Target, a YaeQ family protein from Planctomycetota: MGSKVNILRVNLNISDLDRNYYQEHKFTIAHQPPETGIYIIARILAFTLNAHERLVYTKGTDTKHEPAIWQKDLTDAIESWIEIGETDVKRTRKACSRSKHVIIYTYKEGSSAIWWENKSSKFNLLKNLSVISLPAQALEDLALMIDRTMEWQCTIQDRHVWIINNDRTVEFDPIILKEQEL

Starting design, a 93-residue minibinder: MSKLLKKLLKMAKALFKKYKEFAKDAEDPENKKILKNIAKNFIKLAKKMILETEKGSPKNNKMISELEKILATDVNDAKGMAKLMENFLKAVE

In silico complex, binder last:
Amino acid sequence: MGSKVNILRVNLNISDLDRNYYQEHKFTIAHQPPETGIYIIARILAFTLNAHERLVYTKGTDTKHEPAIWQKDLTDAIESWIEIGETDVKRTRKACSRSKHVIIYTYKEGSSAIWWENKSSKFNLLKNLSVISLPAQALEDLALMIDRTMEWQCTIQDRHVWIINNDRTVEFDPIILKEQEL
Amino acid sequence: MSKLLKKLLKMAKALFKKYKEFAKDAEDPENKKILKNIAKNFIKLAKKMILETEKGSPKNNKMISELEKILATDVNDAKGMAKLMENFLKAVE
Repeated sequence: MGSKVNILRVNLNISDLDRNYYQEHKFTIAHQPPETGIYIIARILAFTLNAHERLVYTKGTDTKHEPAIWQKDLTDAIESWIEIGETDVKRTRKACSRSKHVIIYTYKEGSSAIWWENKSSKFNLLKNLSVISLPAQALEDLALMIDRTMEWQCTIQDRHVWIINNDRTVEFDPIILKEQEL
Repeated sequence: MSKLLKKLLKMAKALFKKYKEFAKDAEDPENKKILKNIAKNFIKLAKKMILETEKGSPKNNKMISELEKILATDVNDAKGMAKLMENFLKAVE
């Protein structure tokens, strides 16, 4: 019953050749059951693919008004609003009106395809929205790499992602369901 | 050459190309940070590529020798590092 919060230490050394972004990021992620390993990996990947010195995880205590991850500029304006999970149209539309860019990452193969098929016409009206599906096999493989301390090297080129630690190498292509129009 | 080794080689070549681009202005403080980051990632890929070759083969031994030179070089010597990266990549092929 009493779920214990586990603190995971993450060290990402990122070489993103598509963005010319080369930076090490050290941070922690709180793992609160019933969060799955798949969800934890989705949170790490969403951060990795959008990494920036001002990108932060939210505390998760006000999910109605905050995404999973966001980046604000120095005036507190929202540059990036990042959702993890199949997000409803109303919430997405509101996020798009409040943010320069909105990105939805989905991570449940099968249900995400159905969700997108049903919602794409409404989402396609949102010019500053990207929708990206994370391949199930990559998520499963990366979940096996979850450890209390994770030291990961990440290289990204032509939208192809490599994640390497001492033991494993995982590669994948994020599935672009919608790309923002600017 | 294995399929994985070919993929690792392609990525390492891409990192090397970016290394050379930033090395053109190696005195810039931001470029110094970027060069060190790319070199760290290149070394990680190089170690993985060595694991994909037959232990003790002439190719494996040459790759190890070239990586040892990379690990011994001054990380601030961008021209030296770029040359050593090139030598490593040639040893893979």

The site lies mostly on the target's β-strands. Binder helix 1 covers target Trp162 and Thr155, helix 2 hydrogen-bonds to target Asn13 and Ser15, and both meet at target Tyr22. All structures here are computed models, so every binding outcome is a prediction rather than a measurement.

## Mutant 1

Binder Lys18 touches target Leu17 and hydrogen-bonds to target Asn20. Say we engineer K18N into the binder: gain, loss, or no real change in binding?

Prediction: Loss, so the start remains the running best. Asn18 still touches target Leu17 but bonds to target Tyr22, probably because it is too short to reach the old partner.

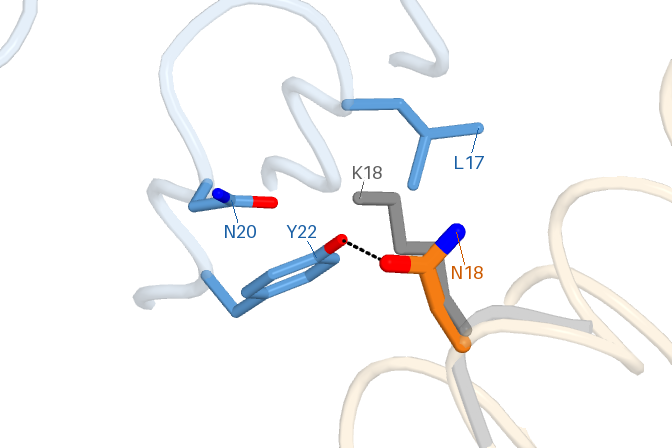
K18N near target Leu17, Asn20 and Tyr22, with the old side chain gray, the new one orange and target residues blue. Only one of the repeated predictions is pictured each time, with dashes for its possible hydrogen bonds; the description keeps to bonds found in a majority of the models.

## Mutant 2

Binder Leu4 and Lys7 rest on target Trp162, and Lys7 forms a salt bridge with target Glu171. Does L4W+K7W improve recognition of the target?

Prediction: No, recognition worsens. Trp4 finds no stable contact, Trp7 cannot form the salt bridge, and binder Leu8 slips off target Trp162. Added bulk or lost charge could be responsible.

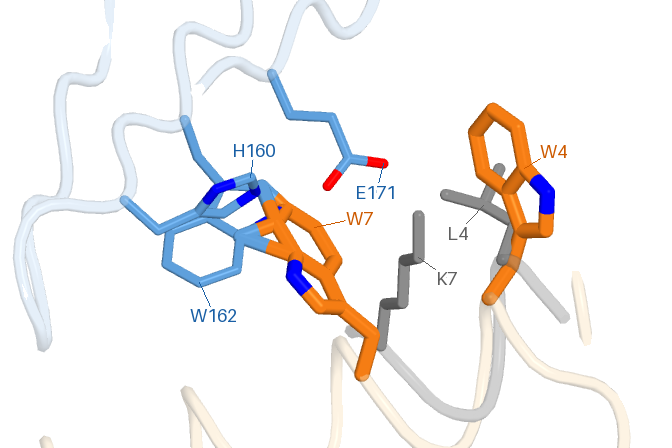
L4W+K7W near target His160, Trp162 and Glu171.

## Mutant 3

Binder Asn37, on helix 2, hydrogen-bonds to target Asn13 and Ser15 and touches target Tyr22. What is the verdict on N37V: tighter, looser, or the same binding?

Prediction: Far tighter, making this the running best. Val37 packs against target Tyr22 and Gln23, with a backbone hydrogen bond to target Asn13. A compact nonpolar group seems to suit the neighboring aromatic ring better than an amide does.

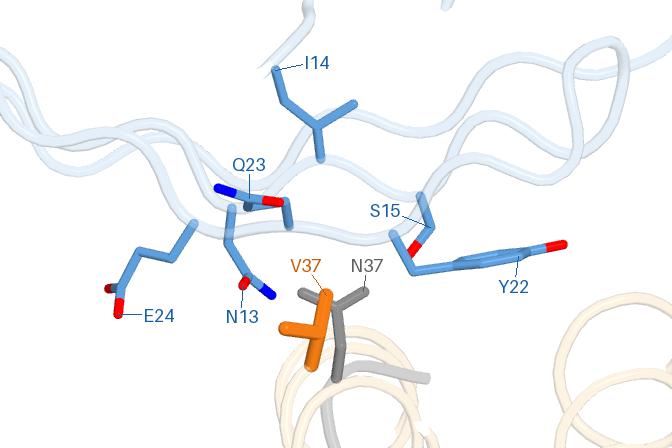
N37V near target Asn13, Ser15, Tyr22 and Gln23.

## Mutant 4

Binder Lys18 now touches target Leu17 and Tyr22 while bonding to target Asn20, and binder Ile38 leans on the same tyrosine. Quick question: does K18H+I38V make binding better?

Prediction: No, it gets worse. His18 switches its hydrogen bond to target Tyr22, as Asn18 does, while the smaller Val38 still touches that ring. The switch is a plausible cause, though either mutation may contribute.

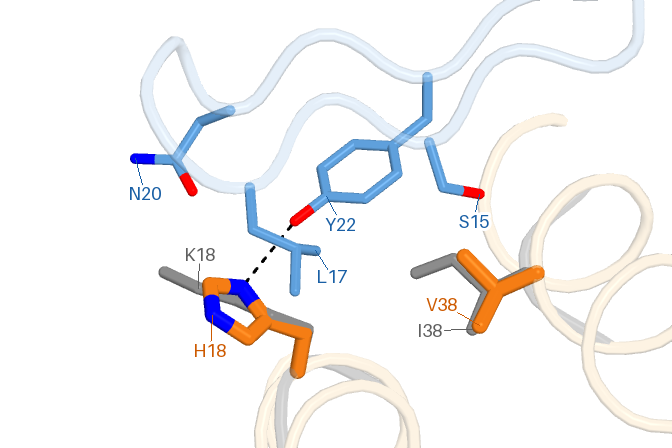
K18H+I38V near target Leu17, Asn20 and Tyr22.

## Mutant 5

Binder Val37 sits against target Tyr22 and Gln23, while binder Lys40 touches target Asn13 and pairs with target Glu24. Say we introduce V37M+K40L: gain, loss, or no real change?

Prediction: A large loss. Met37 keeps the packing but not the backbone bond to target Asn13, and Leu40 has no lasting contact. Losing both that bond and the salt bridge probably explains much of the drop.

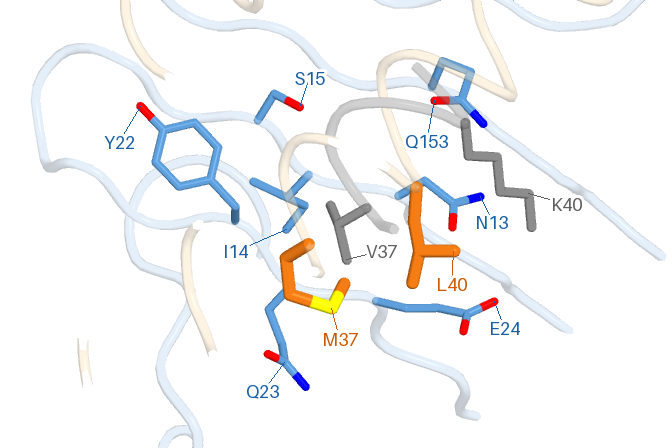
V37M+K40L near target Asn13, Tyr22, Gln23 and Glu24.

## Mutant 6

Binder Ile34, on helix 2, lies against target Tyr22. Does I34L improve recognition?

Prediction: No, recognition worsens. Leu34 touches the same ring, so the contacts do not explain the difference.

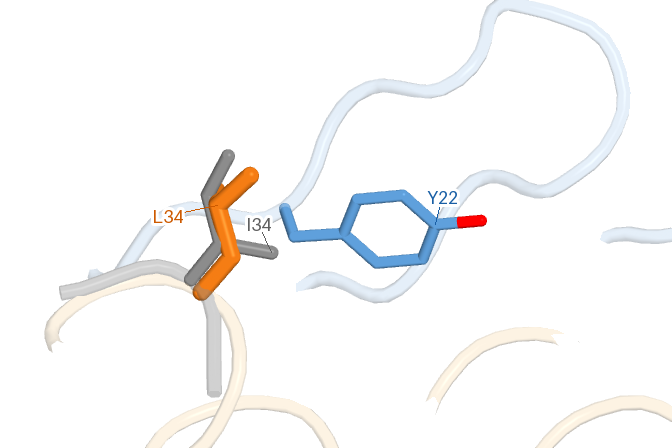
I34L beside target Tyr22.

## Mutant 7

Binder Lys40 contacts target Asn13 and forms a salt bridge with target Glu24. Is binding with K40R tighter, looser, or the same?

Prediction: About the same, and Lys40 stays. Arg40 preserves both interactions, suggesting that either long, positive side chain serves.

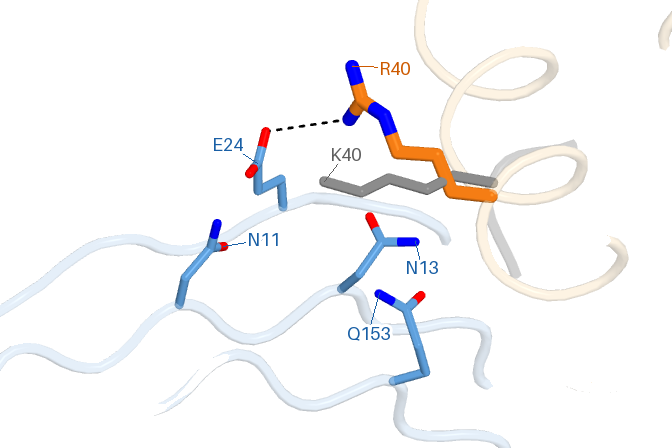
K40R near target Asn13 and Glu24.

## Mutant 8

Binder Met11, on helix 1, covers target Thr155 and Trp162, and binder Lys40 pairs with target Glu24. Does M11Y+K40S make the binder bind better?

Prediction: No, it binds far worse. Tyr11 keeps both partners, but Ser40 loses the salt bridge and only grazes target Asn13. Binder Val37 loses its backbone bond, and binder Lys44 and Lys48 leave target Ile164. The missing charge is again a suspect, although tyrosine's bulk may also matter.

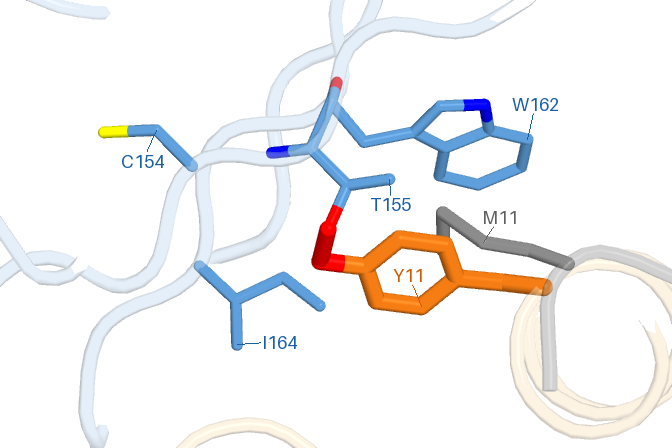
M11Y near target Thr155, Trp162 and Ile164.

## Mutant 9

Binder Leu45, on helix 2, only just reaches target Ile164. Say we build in L45F: gain, loss, or no real change?

Prediction: Gain, and L45F joins N37V in the running best. Phe45 contacts target Thr155, Trp162 and Ile164, its larger ring apparently covering a mostly nonpolar patch that leucine leaves open.

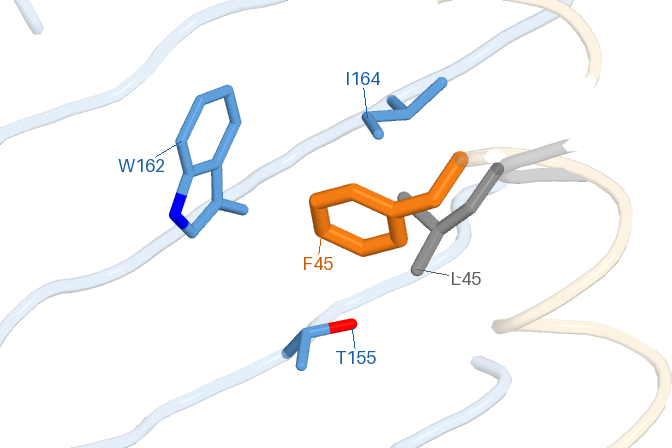
L45F near target Thr155, Trp162 and Ile164.

## Mutant 10

Binder Ala14, on helix 1, brushes target Leu17 and Gln157. Does A14P confer better recognition?

Prediction: No, recognition is essentially unaffected, and Ala14 stays. Pro14 rests on target Gln157 and binder Lys7 gains packing with target Glu171, while binder Met11 loses target Thr155 and binder Lys44 loses target Ile164. These shifts may cancel out.

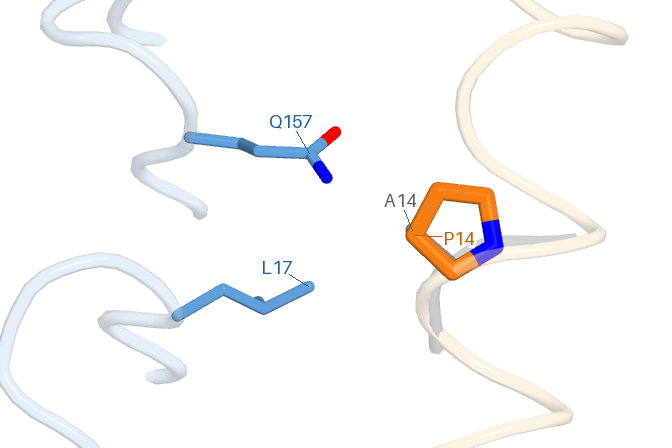
A14P near target Leu17 and Gln157.

## Mutant 11

Binder Ala14 offers only a methyl group to target Leu17 and Gln157. What is the verdict on A14S: tighter, looser, or the same?

Prediction: About the same, so the running best stands. Ser14 hydrogen-bonds to target Gln157, perhaps merely replacing bonds to water.

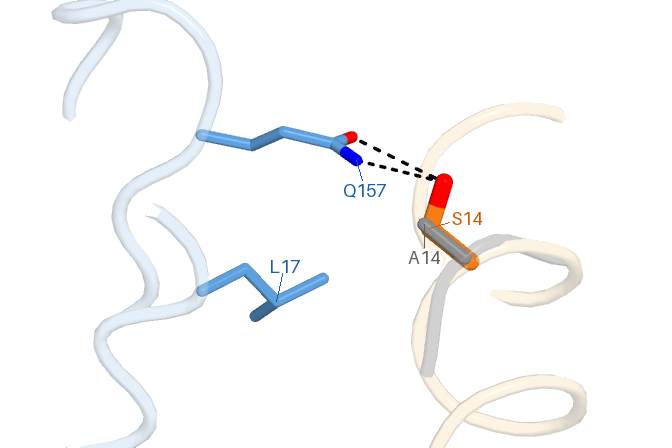
A14S near target Leu17 and Gln157.

## Mutant 12

Binder Lys18 lies along target Leu17 and Tyr22 and bonds to target Asn20. Quick question: does K18Y improve binding?

Prediction: No, binding goes down. Tyr18 retains only target Leu17. All three replacements at this position lose the bond to target Asn20, which suggests that it matters.

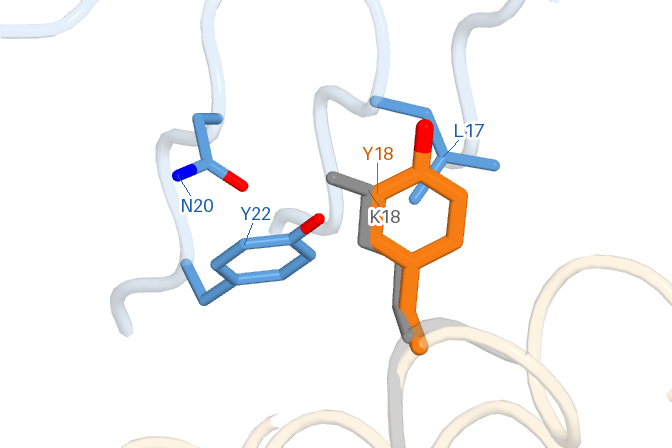
K18Y near target Leu17, Asn20 and Tyr22.

## Mutant 13

On helix 2, binder Asn41 hydrogen-bonds to target Asn13 and Ser15, while binder Lys48 touches target Ile164 and bonds to target Thr169. Say we engineer in N41T+K48Q: gain, loss, or no real change?

Prediction: Gain, and both enter the running best. Thr41 keeps both bonds, adds one to target Gln153, and packs against target Ser15, Gln153 and Thr155. Gln48 keeps only the bond to target Thr169, and binder Met11 and Lys44 lose some packing. Threonine's close fit among polar residues may outweigh those losses, but neither mutation is tested alone.

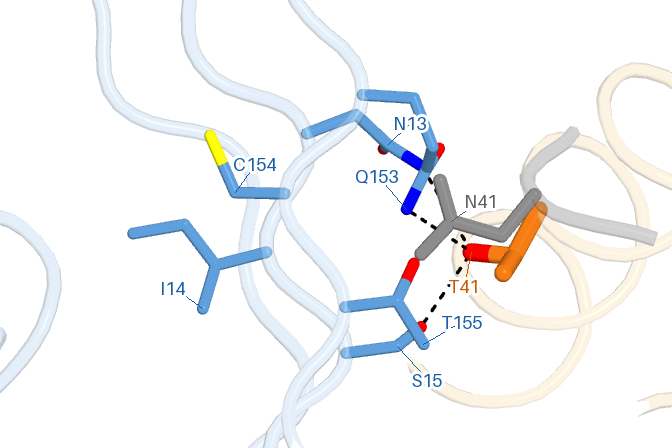
N41T near target Asn13, Ser15, Gln153 and Thr155.

## Mutant 14

Binder Phe22, on helix 1, meets target Tyr22. Does F22I improve recognition?

Prediction: No, recognition is about the same, and Phe22 stays. Ile22 makes no persistent contact, so this ring pairing seems to contribute little.

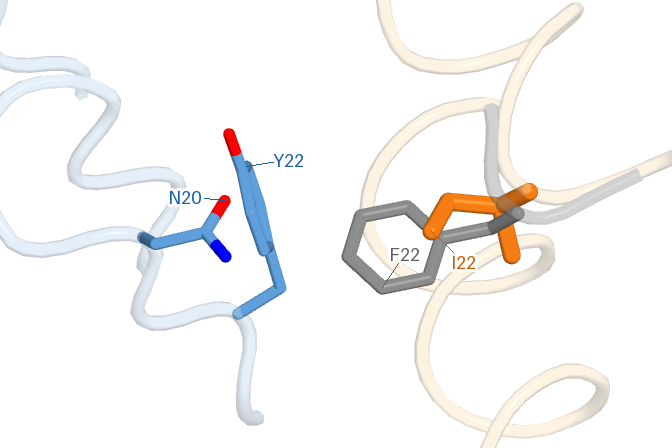
F22I near target Asn20 and Tyr22.

## Mutant 15

Binder Leu4 rests on target Trp162, while binder Lys10 has no regular partner on the target. Is binding with L4I+K10I tighter, looser, or the same?

Prediction: About the same, and neither is kept. Ile4 still touches target Trp162. Ile10 skims target Gln157, which binder Met11 now also contacts, apparently to little effect.

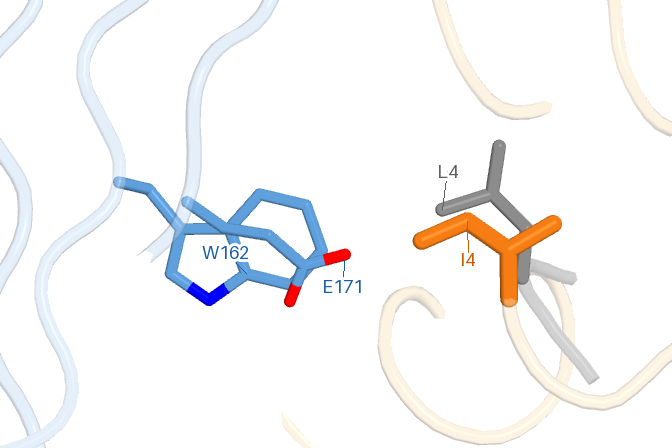
L4I near target Trp162 and Glu171.

## What this target wants

The overall best carries N37V+N41T+L45F+K48Q. It has a confidently modeled interface and is predicted to bind far better than the start.

Its sequence: MSKLLKKLLKMAKALFKKYKEFAKDAEDPENKKILKVIAKTFIKFAKQMILETEKGSPKNNKMISELEKILATDVNDAKGMAKLMENFLKAVE

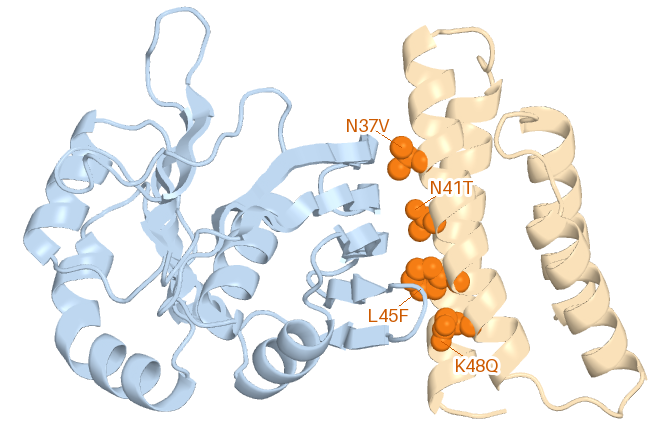
The final complex, with the target pale blue, the binder pale orange and side chains that differ from the start as orange spheres.

The predictions favor an interface carried largely by binder helix 2, with a compact nonpolar valine at 37 against target Tyr22 and an aromatic ring at 45 over target Thr155, Trp162 and Ile164. They also favor lysine or arginine at 40 facing target Glu24, and threonine at 41 among target Asn13, Ser15 and Gln153, at least alongside glutamine at 48. On helix 1, they favor keeping Lys18 for target Asn20, and probably Lys7 for target Glu171 and an aliphatic residue at 4 for target Trp162.

Binder positions 10, 14 and 22 tolerate the replacements tried. The predictions argue against replacing binder Lys18 or putting leucine at 34. On the evidence of paired mutations only, they also disfavor tryptophans at 4 and 7 and removing the positive charge at 40.